The target is a DUF968 domain-containing protein.

Target sequence: MKAKAVSKHMQRVAALPCCLCGAMPVELHHIREGQGASQRAGDMLVIPLCPACHRGPKGVHGDKTMLRIRKASEMDLLNETLTKVFA

Starting nanobody, numbered sequentially along the chain: QVQLVESGGGLVQAGGSLRLSCAASGRTDDILETGWFRQAPGKEREFVAAIDFVLDRTYYADSVKGRFTISRDNAKNTVYLQMNSLKPEDTAVYYCAATEDLYTGDFRPSDFDYWGQGTQVTVSS

A model of the two together, with the target as the first chain:
């Protein structure tokens, strides 16, 4: 079972618009930047992404064109997400 | 790592019911979504149902809506698929799949990180 605070955090992030394009509904993406292959960050380190930006051809699971257009790293988007959650 | 083990498959007459179970072990706190896929001989693996662990939303393929119900028991780390009003076209190997991300629909096999071995469901006419 996940800790209550972690579950609440993920629920808050899931209520935010896509951090790349602003669309709803969103999926949750665990930060992969700075992790080893096939690894991901813990549950507090999630960002909200619509399906296209998350797992579409140009999304973060795809060729990452949406990140390049935004001129943002996953860590930049995480900082923005945490700022919104704890504002 | 996460291991998934399906159970509950078998032979049933059309109109009957089966309940599939997917027991998870290992680092189960890493899982945010679990679903069921099925594969009939000569066909591609297709989505059946999913449940997300963050918002408790459920998703169903159109072909099973109203007949199948996905649910979970957090204390047992187990996800269930209650299959009612079974039809011969439901005959397939049913696979449990889990992911460490959260998705909102259009579930593809490539979206899931962990897979069970599969359990055969055969519906006789």
């Amino acid at each position: 079972m996940k800790a209550k605070a972690v579950s609440k955090h993920m629920q808050r992030v899931a209520a935010l618009p896509c951090c790349l394009c602003g669309a709803m509904p969103v999926e949750l993406h665990h930060i992969r930047e700075g992790q080893g292959a096939s690894q991901r960050a813990g549950d507090m380190l999630v960002i909200p992404l619509c399906p296209a930006c998350h797992r579409g051809p140009k999304g973060v699971h795809g060729d990452k064109t949406m990140l390049r257009i935004r001129k943002a790293s996953e860590m930049d988007l995480l900082n923005e997400t945490l700022t919104k959650v704890f504002a | 790592q996460v291991q998934l083990v399906e159970s509950g498959g078998g032979l049933v007459q059309a109109g009957g019911s089966l309940r599939l179970s997917c027991a998870a072990s290992g680092r189960t706190d890493d899982i945010l979504e679990t679903g069921w896929f099925r594969q009939a001989p000569g066909k591609e693996r297709e989505f059946v149902a999913a449940i997300d662990f963050v918002l408790d939303r459920t998703y169903y393929a159109d072909s099973v809506k109203g007949r199948f119900t996905i649910s979970r028991d957090n204390a047992k780390n187990t996800v269930y698929l209650q299959m009612n009003s079974l039809k011969p076209e439901d005959t397939a190997v049913y696979y449990c799949a889990a992911t460490e991300d959260l998705y909102t629909g259009d579930f593809r096999p490539s979206d899931f990180d962990y897979w069970g071995q599969g359990t055969q469901v055969t519906v006789s006419s």

All structures and binding effects described here are computed predictions, not experimental findings.

## Variant 1: L55F

Against the starting design, L55F in CDR2 is predicted to make a better binder. Leucine rests against the target's Q11, while phenylalanine also reaches A14 on the same helix. Covering more of that helix plausibly helps, though contacts shift elsewhere too: the binder's D101 gains a hydrogen bond to target H29, and its V54 leaves target L28. This variant becomes the incumbent, the best design so far and the base for the next change.

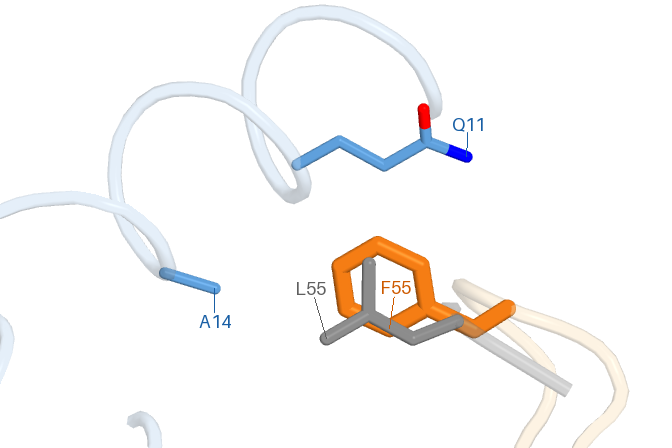
L55F beside target Q11 and A14, with the old side chain in gray, the new one in orange and target residues in blue. Only one of the repeated predictions is pictured each time, with dashes for its possible hydrogen bonds; the text follows the consensus of the predictions, so the two can differ.

## Variant 2: L102M

Benchmarked against the incumbent, L102M in CDR3 ranks higher for predicted binding. Both residues lie against the target's L28 and hydrogen-bond with it backbone to backbone, but methionine also touches E27. Its longer, unbranched side chain may fit more easily along this target strand. The change is kept.

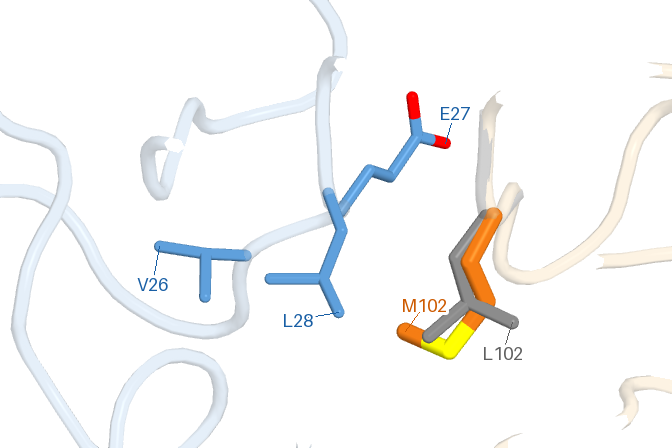
L102M with target V26, E27 and L28.

## Variant 3: D30S

The change modeled here is D30S in CDR1, and it appears to leave binding unaffected. Aspartate sits near the target's D43, another negative charge. Serine removes that pairing but only grazes target H30, R40 and D43, and the binder's D29 loses its backbone hydrogen bond to target K2. Any relief from repulsion may be small or offset. The incumbent stays.

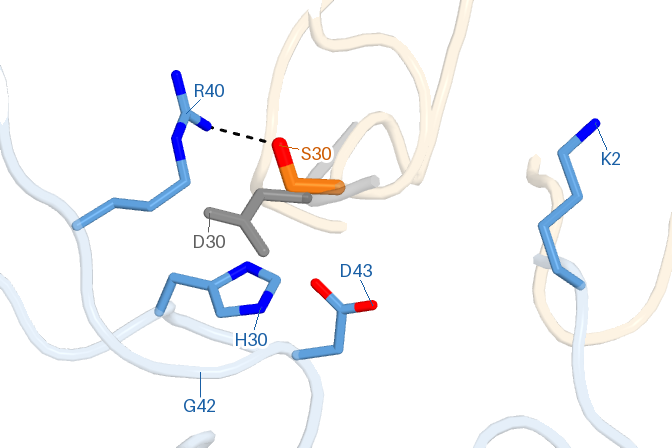
D30S with target K2, H30, R40, G42 and D43.

## Variant 4: L32V

Against the incumbent, L32V in CDR1 is predicted to make a poorer binder. Leucine touches the target's hydrophobic M10, whereas the shorter valine meets the more polar K2 and H30. The salt bridge from binder D113 to target R32 also disappears. Either loss could matter, despite new contacts with target M1 and R40 elsewhere. Leucine is retained.

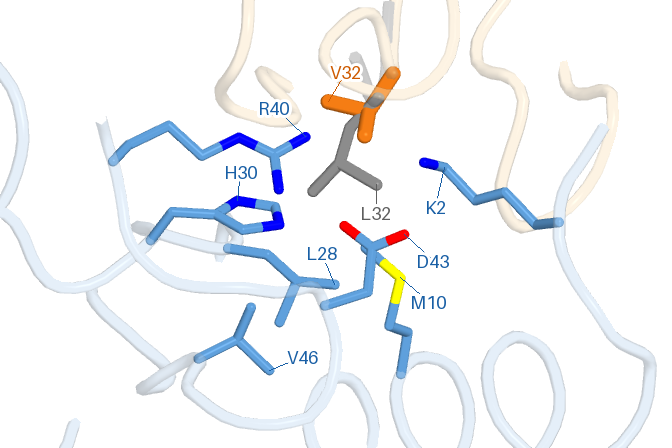
L32V among target residues including K2, M10, L28 and H30.

## Variant 5: L32W and G105R

Benchmarked against the incumbent, the pairing of L32W in CDR1 and G105R in CDR3 ranks lower for predicted binding. Tryptophan keeps the contact with target M10 and spreads onto K2, V6 and S7. Arginine preserves glycine's backbone hydrogen bond to target R55 and adds contact with P51. These gains don't explain the decline, and neither change can be blamed alone. Both are dropped.

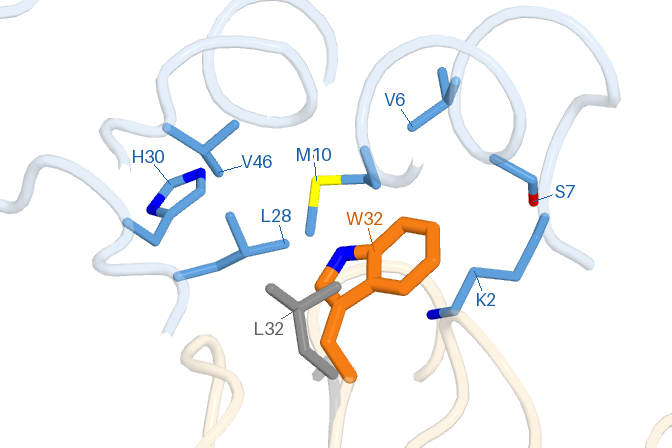
L32W among target residues including K2, V6, S7 and M10.

## Variant 6: T104I and D111F

Modeled together, T104I and D111F in CDR3 appear to enhance binding. Isoleucine gives up threonine's side-chain hydrogen bond to target E27, keeps the backbone one, and reaches P25 and P51, whose nonpolar rings suit a hydrophobic neighbor.

At binder position 111, a salt bridge to target R55 gives way to a phenylalanine lying against that arginine. The binder's D106 now forms a salt bridge with R55 in place of a backbone hydrogen bond, so the charge still has a partner. Better packing at either site could explain the gain, and both changes enter the incumbent.

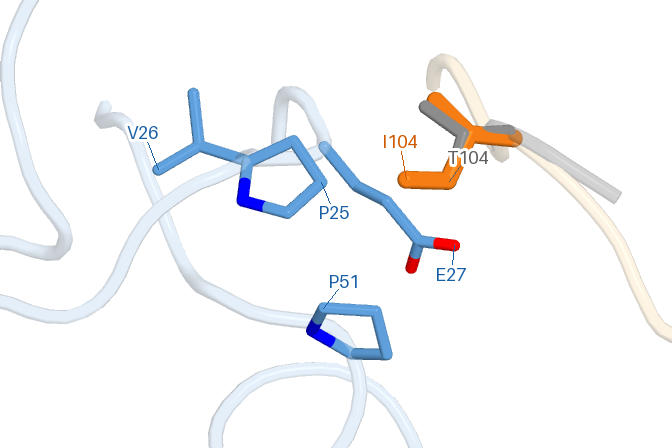
T104I with target P25, V26, E27 and P51.

## Variant 7: I104W

Against the new incumbent, I104W is predicted to weaken binding. Tryptophan still touches the target's P25 and E27 and keeps the backbone hydrogen bond to E27, but it loses P51. A broad, flat ring may be less able than isoleucine to meet both prolines. Isoleucine stays.

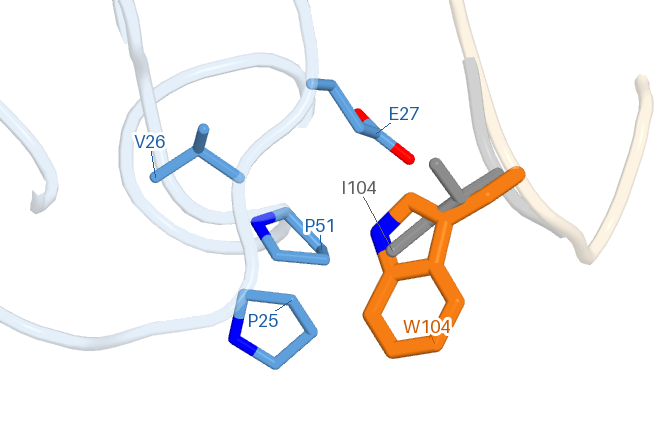
I104W with target P25, V26, E27 and P51.

## Variant 8: D101S

Compared with the incumbent, D101S in CDR3 ranks far lower for predicted binding. Aspartate hydrogen-bonds to the target's H29, H54 and H61 and to the backbone of H30, and it forms a salt bridge with R32. Serine is shorter and uncharged, so it probably cannot sustain this network. The variant cannot be placed reliably on the target, leaving its contacts unknown, and it is discarded.

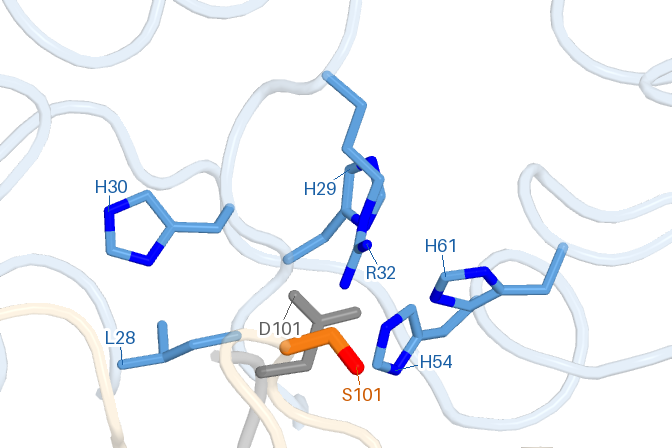
D101S laid onto the earlier design's pose, with target L28, H29, H30, R32, H54 and H61.

## Variant 9: Y103H and D113Q

The changes modeled here are Y103H and D113Q in CDR3, and they appear to impair binding severely. Tyrosine nestles against target E27, H54 and R55 and hydrogen-bonds to H61, while aspartate pairs with the target's R32. Histidine lacks tyrosine's reach and hydroxyl, and glutamine lacks the negative charge. Either could be costly, but they are tested together and the resulting pose is too uncertain to interpret. Neither is kept.

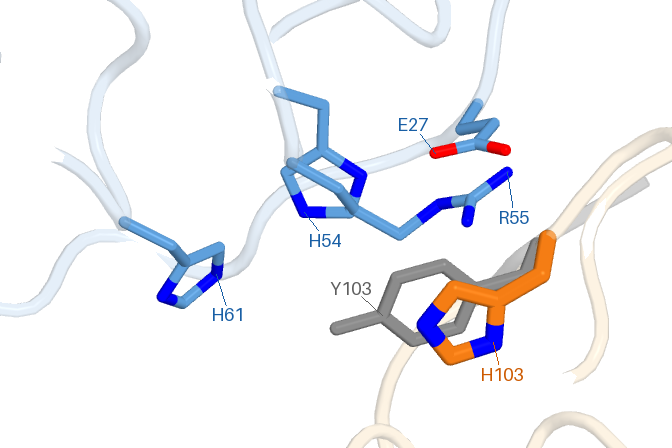
Y103H with target E27, H54, R55 and H61.

## Variant 10: I104K

Against the incumbent, I104K is predicted to make a poorer binder. Lysine might seem a natural partner for the target's E27, yet it forms no salt bridge there. It keeps the existing contact and backbone hydrogen bond while losing P25 and P51, and binder D106 loses its salt bridge to target R55. As with tryptophan, reduced contact with the prolines is a plausible cause. The incumbent stands.

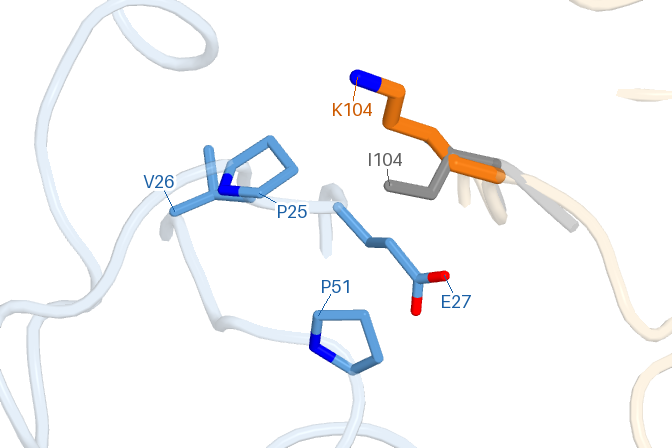
I104K with target P25, V26, E27 and P51.

## Variant 11: R27W

Benchmarked against the incumbent, R27W in CDR1 ranks about equally for predicted binding. The binder's arginine leans against target R40, while tryptophan finds no lasting contact. That suggests the meeting of these arginines contributes little. The change is not adopted.

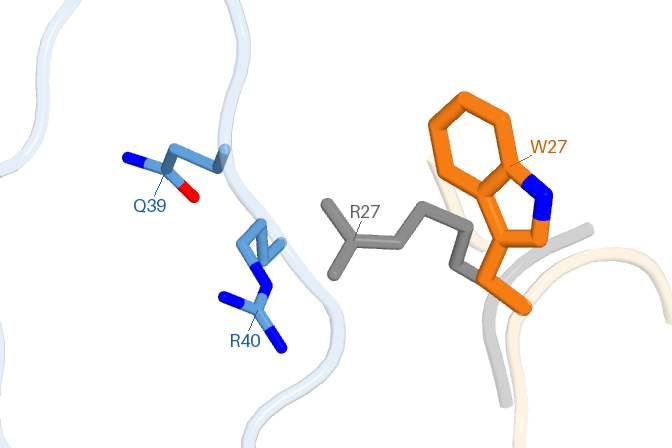
R27W with target Q39 and R40.

## Variant 12: R27N

When R27N is modeled, binding appears essentially unaffected. The small, polar asparagine also loses touch with target R40, and binder D29 no longer sits near the like-charged target D43. With such different side chains faring alike, position 27 looks tolerant. Arginine remains.

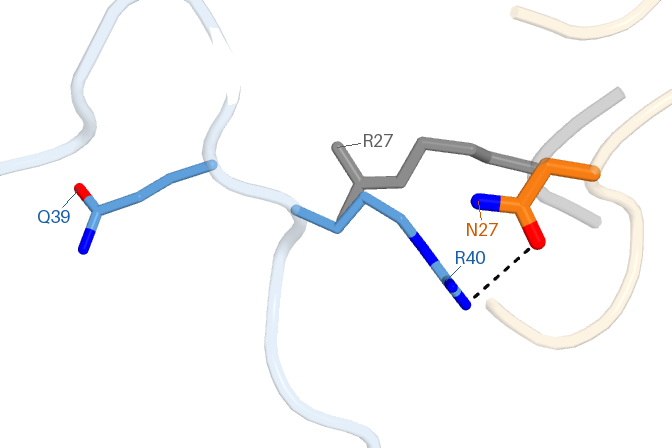
R27N with target Q39 and R40.

## Variant 13: D30N

Against the incumbent, D30N is predicted to leave binding about the same. Asparagine keeps roughly aspartate's shape, removes the negative charge near target D43 and touches target H30. This is a cleaner test of charge than serine, and it again suggests that the repulsion costs little. The incumbent is unchanged.

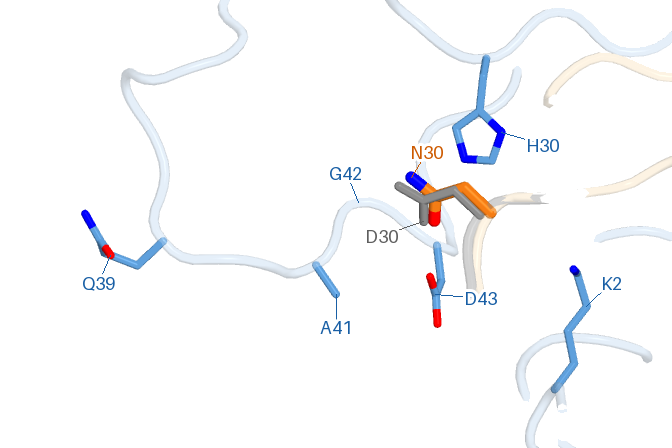
D30N among target residues including H30, G42 and D43.

## Variant 14: T28S and R108N

Compared with the incumbent, T28S in CDR1 plus R108N in CDR3 ranks about level for predicted binding. Neither position holds a consistent contact with the target before or after, which may be why removing a methyl group and a positive charge matters so little. Neither change is carried forward.

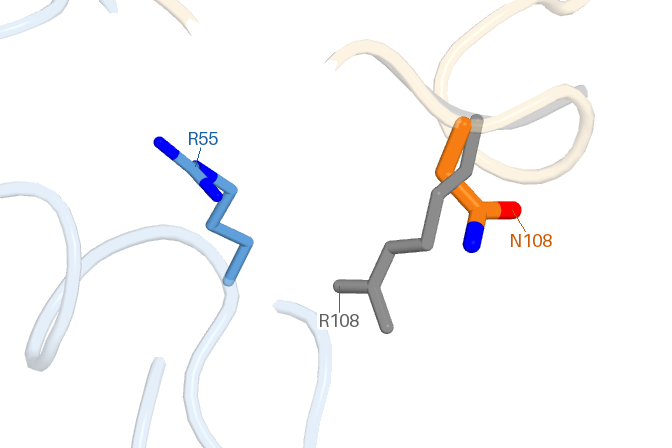
R108N with target R55.

## Variant 15: D30Y

The change modeled here is D30Y, and it appears to make little difference to binding. Tyrosine removes the charge near target D43 and settles against G42, while binder E100 no longer lies snugly against target H30. Even a large aromatic side chain seems to find no net advantage here, so aspartate stays.

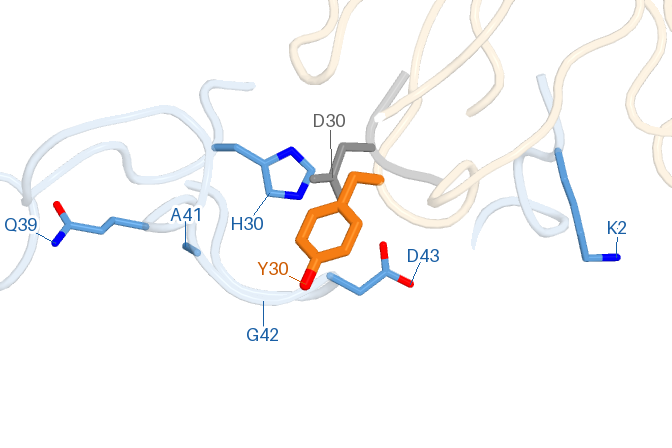
D30Y among target residues including H30, G42 and D43.

## Variant 16: L32V

Against the incumbent, which now carries I104 and F111, L32V is predicted to leave binding about the same. Leucine touches target M10 and L28, and valine keeps only M10. Binder E100 also loses its close fit against target H30. In variant 4 the same change lost M10 and ranked lower, so keeping that contact may be the difference. A change's effect can depend on the design around it. Leucine is retained.

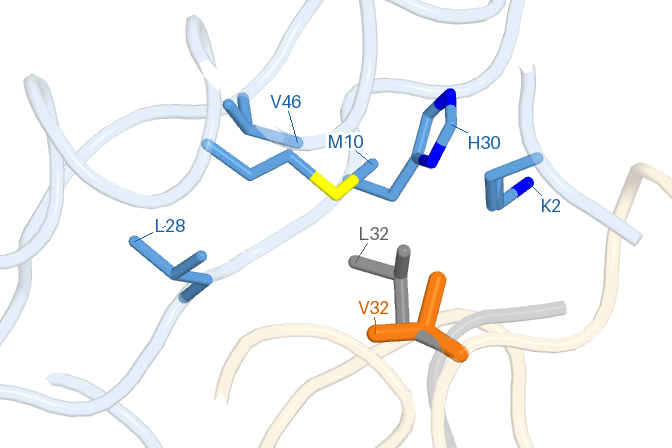
L32V with target K2, M10, L28, H30 and V46.

## What the predictions favor

The best design overall is variant 6, which carries L55F, L102M, T104I and D111F. It ranks far above the starting nanobody for predicted binding, and its interface is modeled with confidence.

Final sequence: QVQLVESGGGLVQAGGSLRLSCAASGRTDDILETGWFRQAPGKEREFVAAIDFVFDRTYYADSVKGRFTISRDNAKNTVYLQMNSLKPEDTAVYYCAATEDMYIGDFRPSFFDYWGQGTQVTVSS

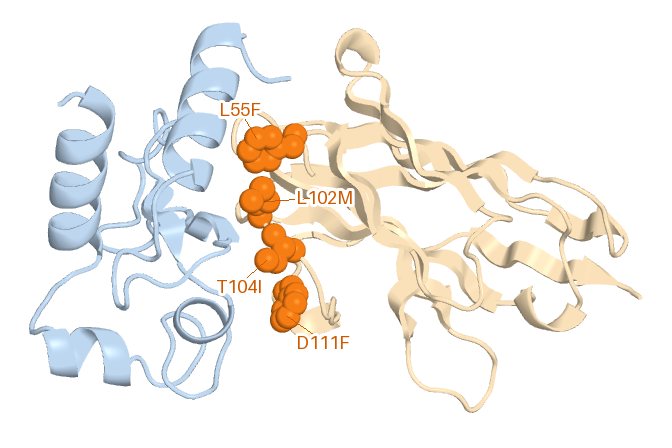
The whole final complex, with the target in pale blue, the binder in pale orange and side chains that differ from the start as orange spheres.

The predictions favor an interface carried mainly by CDR3. At its center, the binder needs an aspartate at 101 to engage the target's histidines and R32. Tyrosine at 103 and aspartate at 113 are also worth preserving, though their importance is tested only as a pair.

Around that polar center, the predictions favor well-fitted hydrophobic side chains: methionine at 102 along target E27 and L28, isoleucine at 104 reaching target P25 and P51, and phenylalanine at 55 against target Q11 and A14. Phenylalanine at 111, beside target R55, is supported only in combination with I104. Position 32 appears to suit an aliphatic residue that stays in touch with target M10.

The changes tried at binder positions 27, 28, 30 and 108 bring no predicted gain. The ones to avoid are serine at 101, the Y103H and D113Q pair, the bulky L32W and G105R pair, and replacements at 104 that give up either target proline.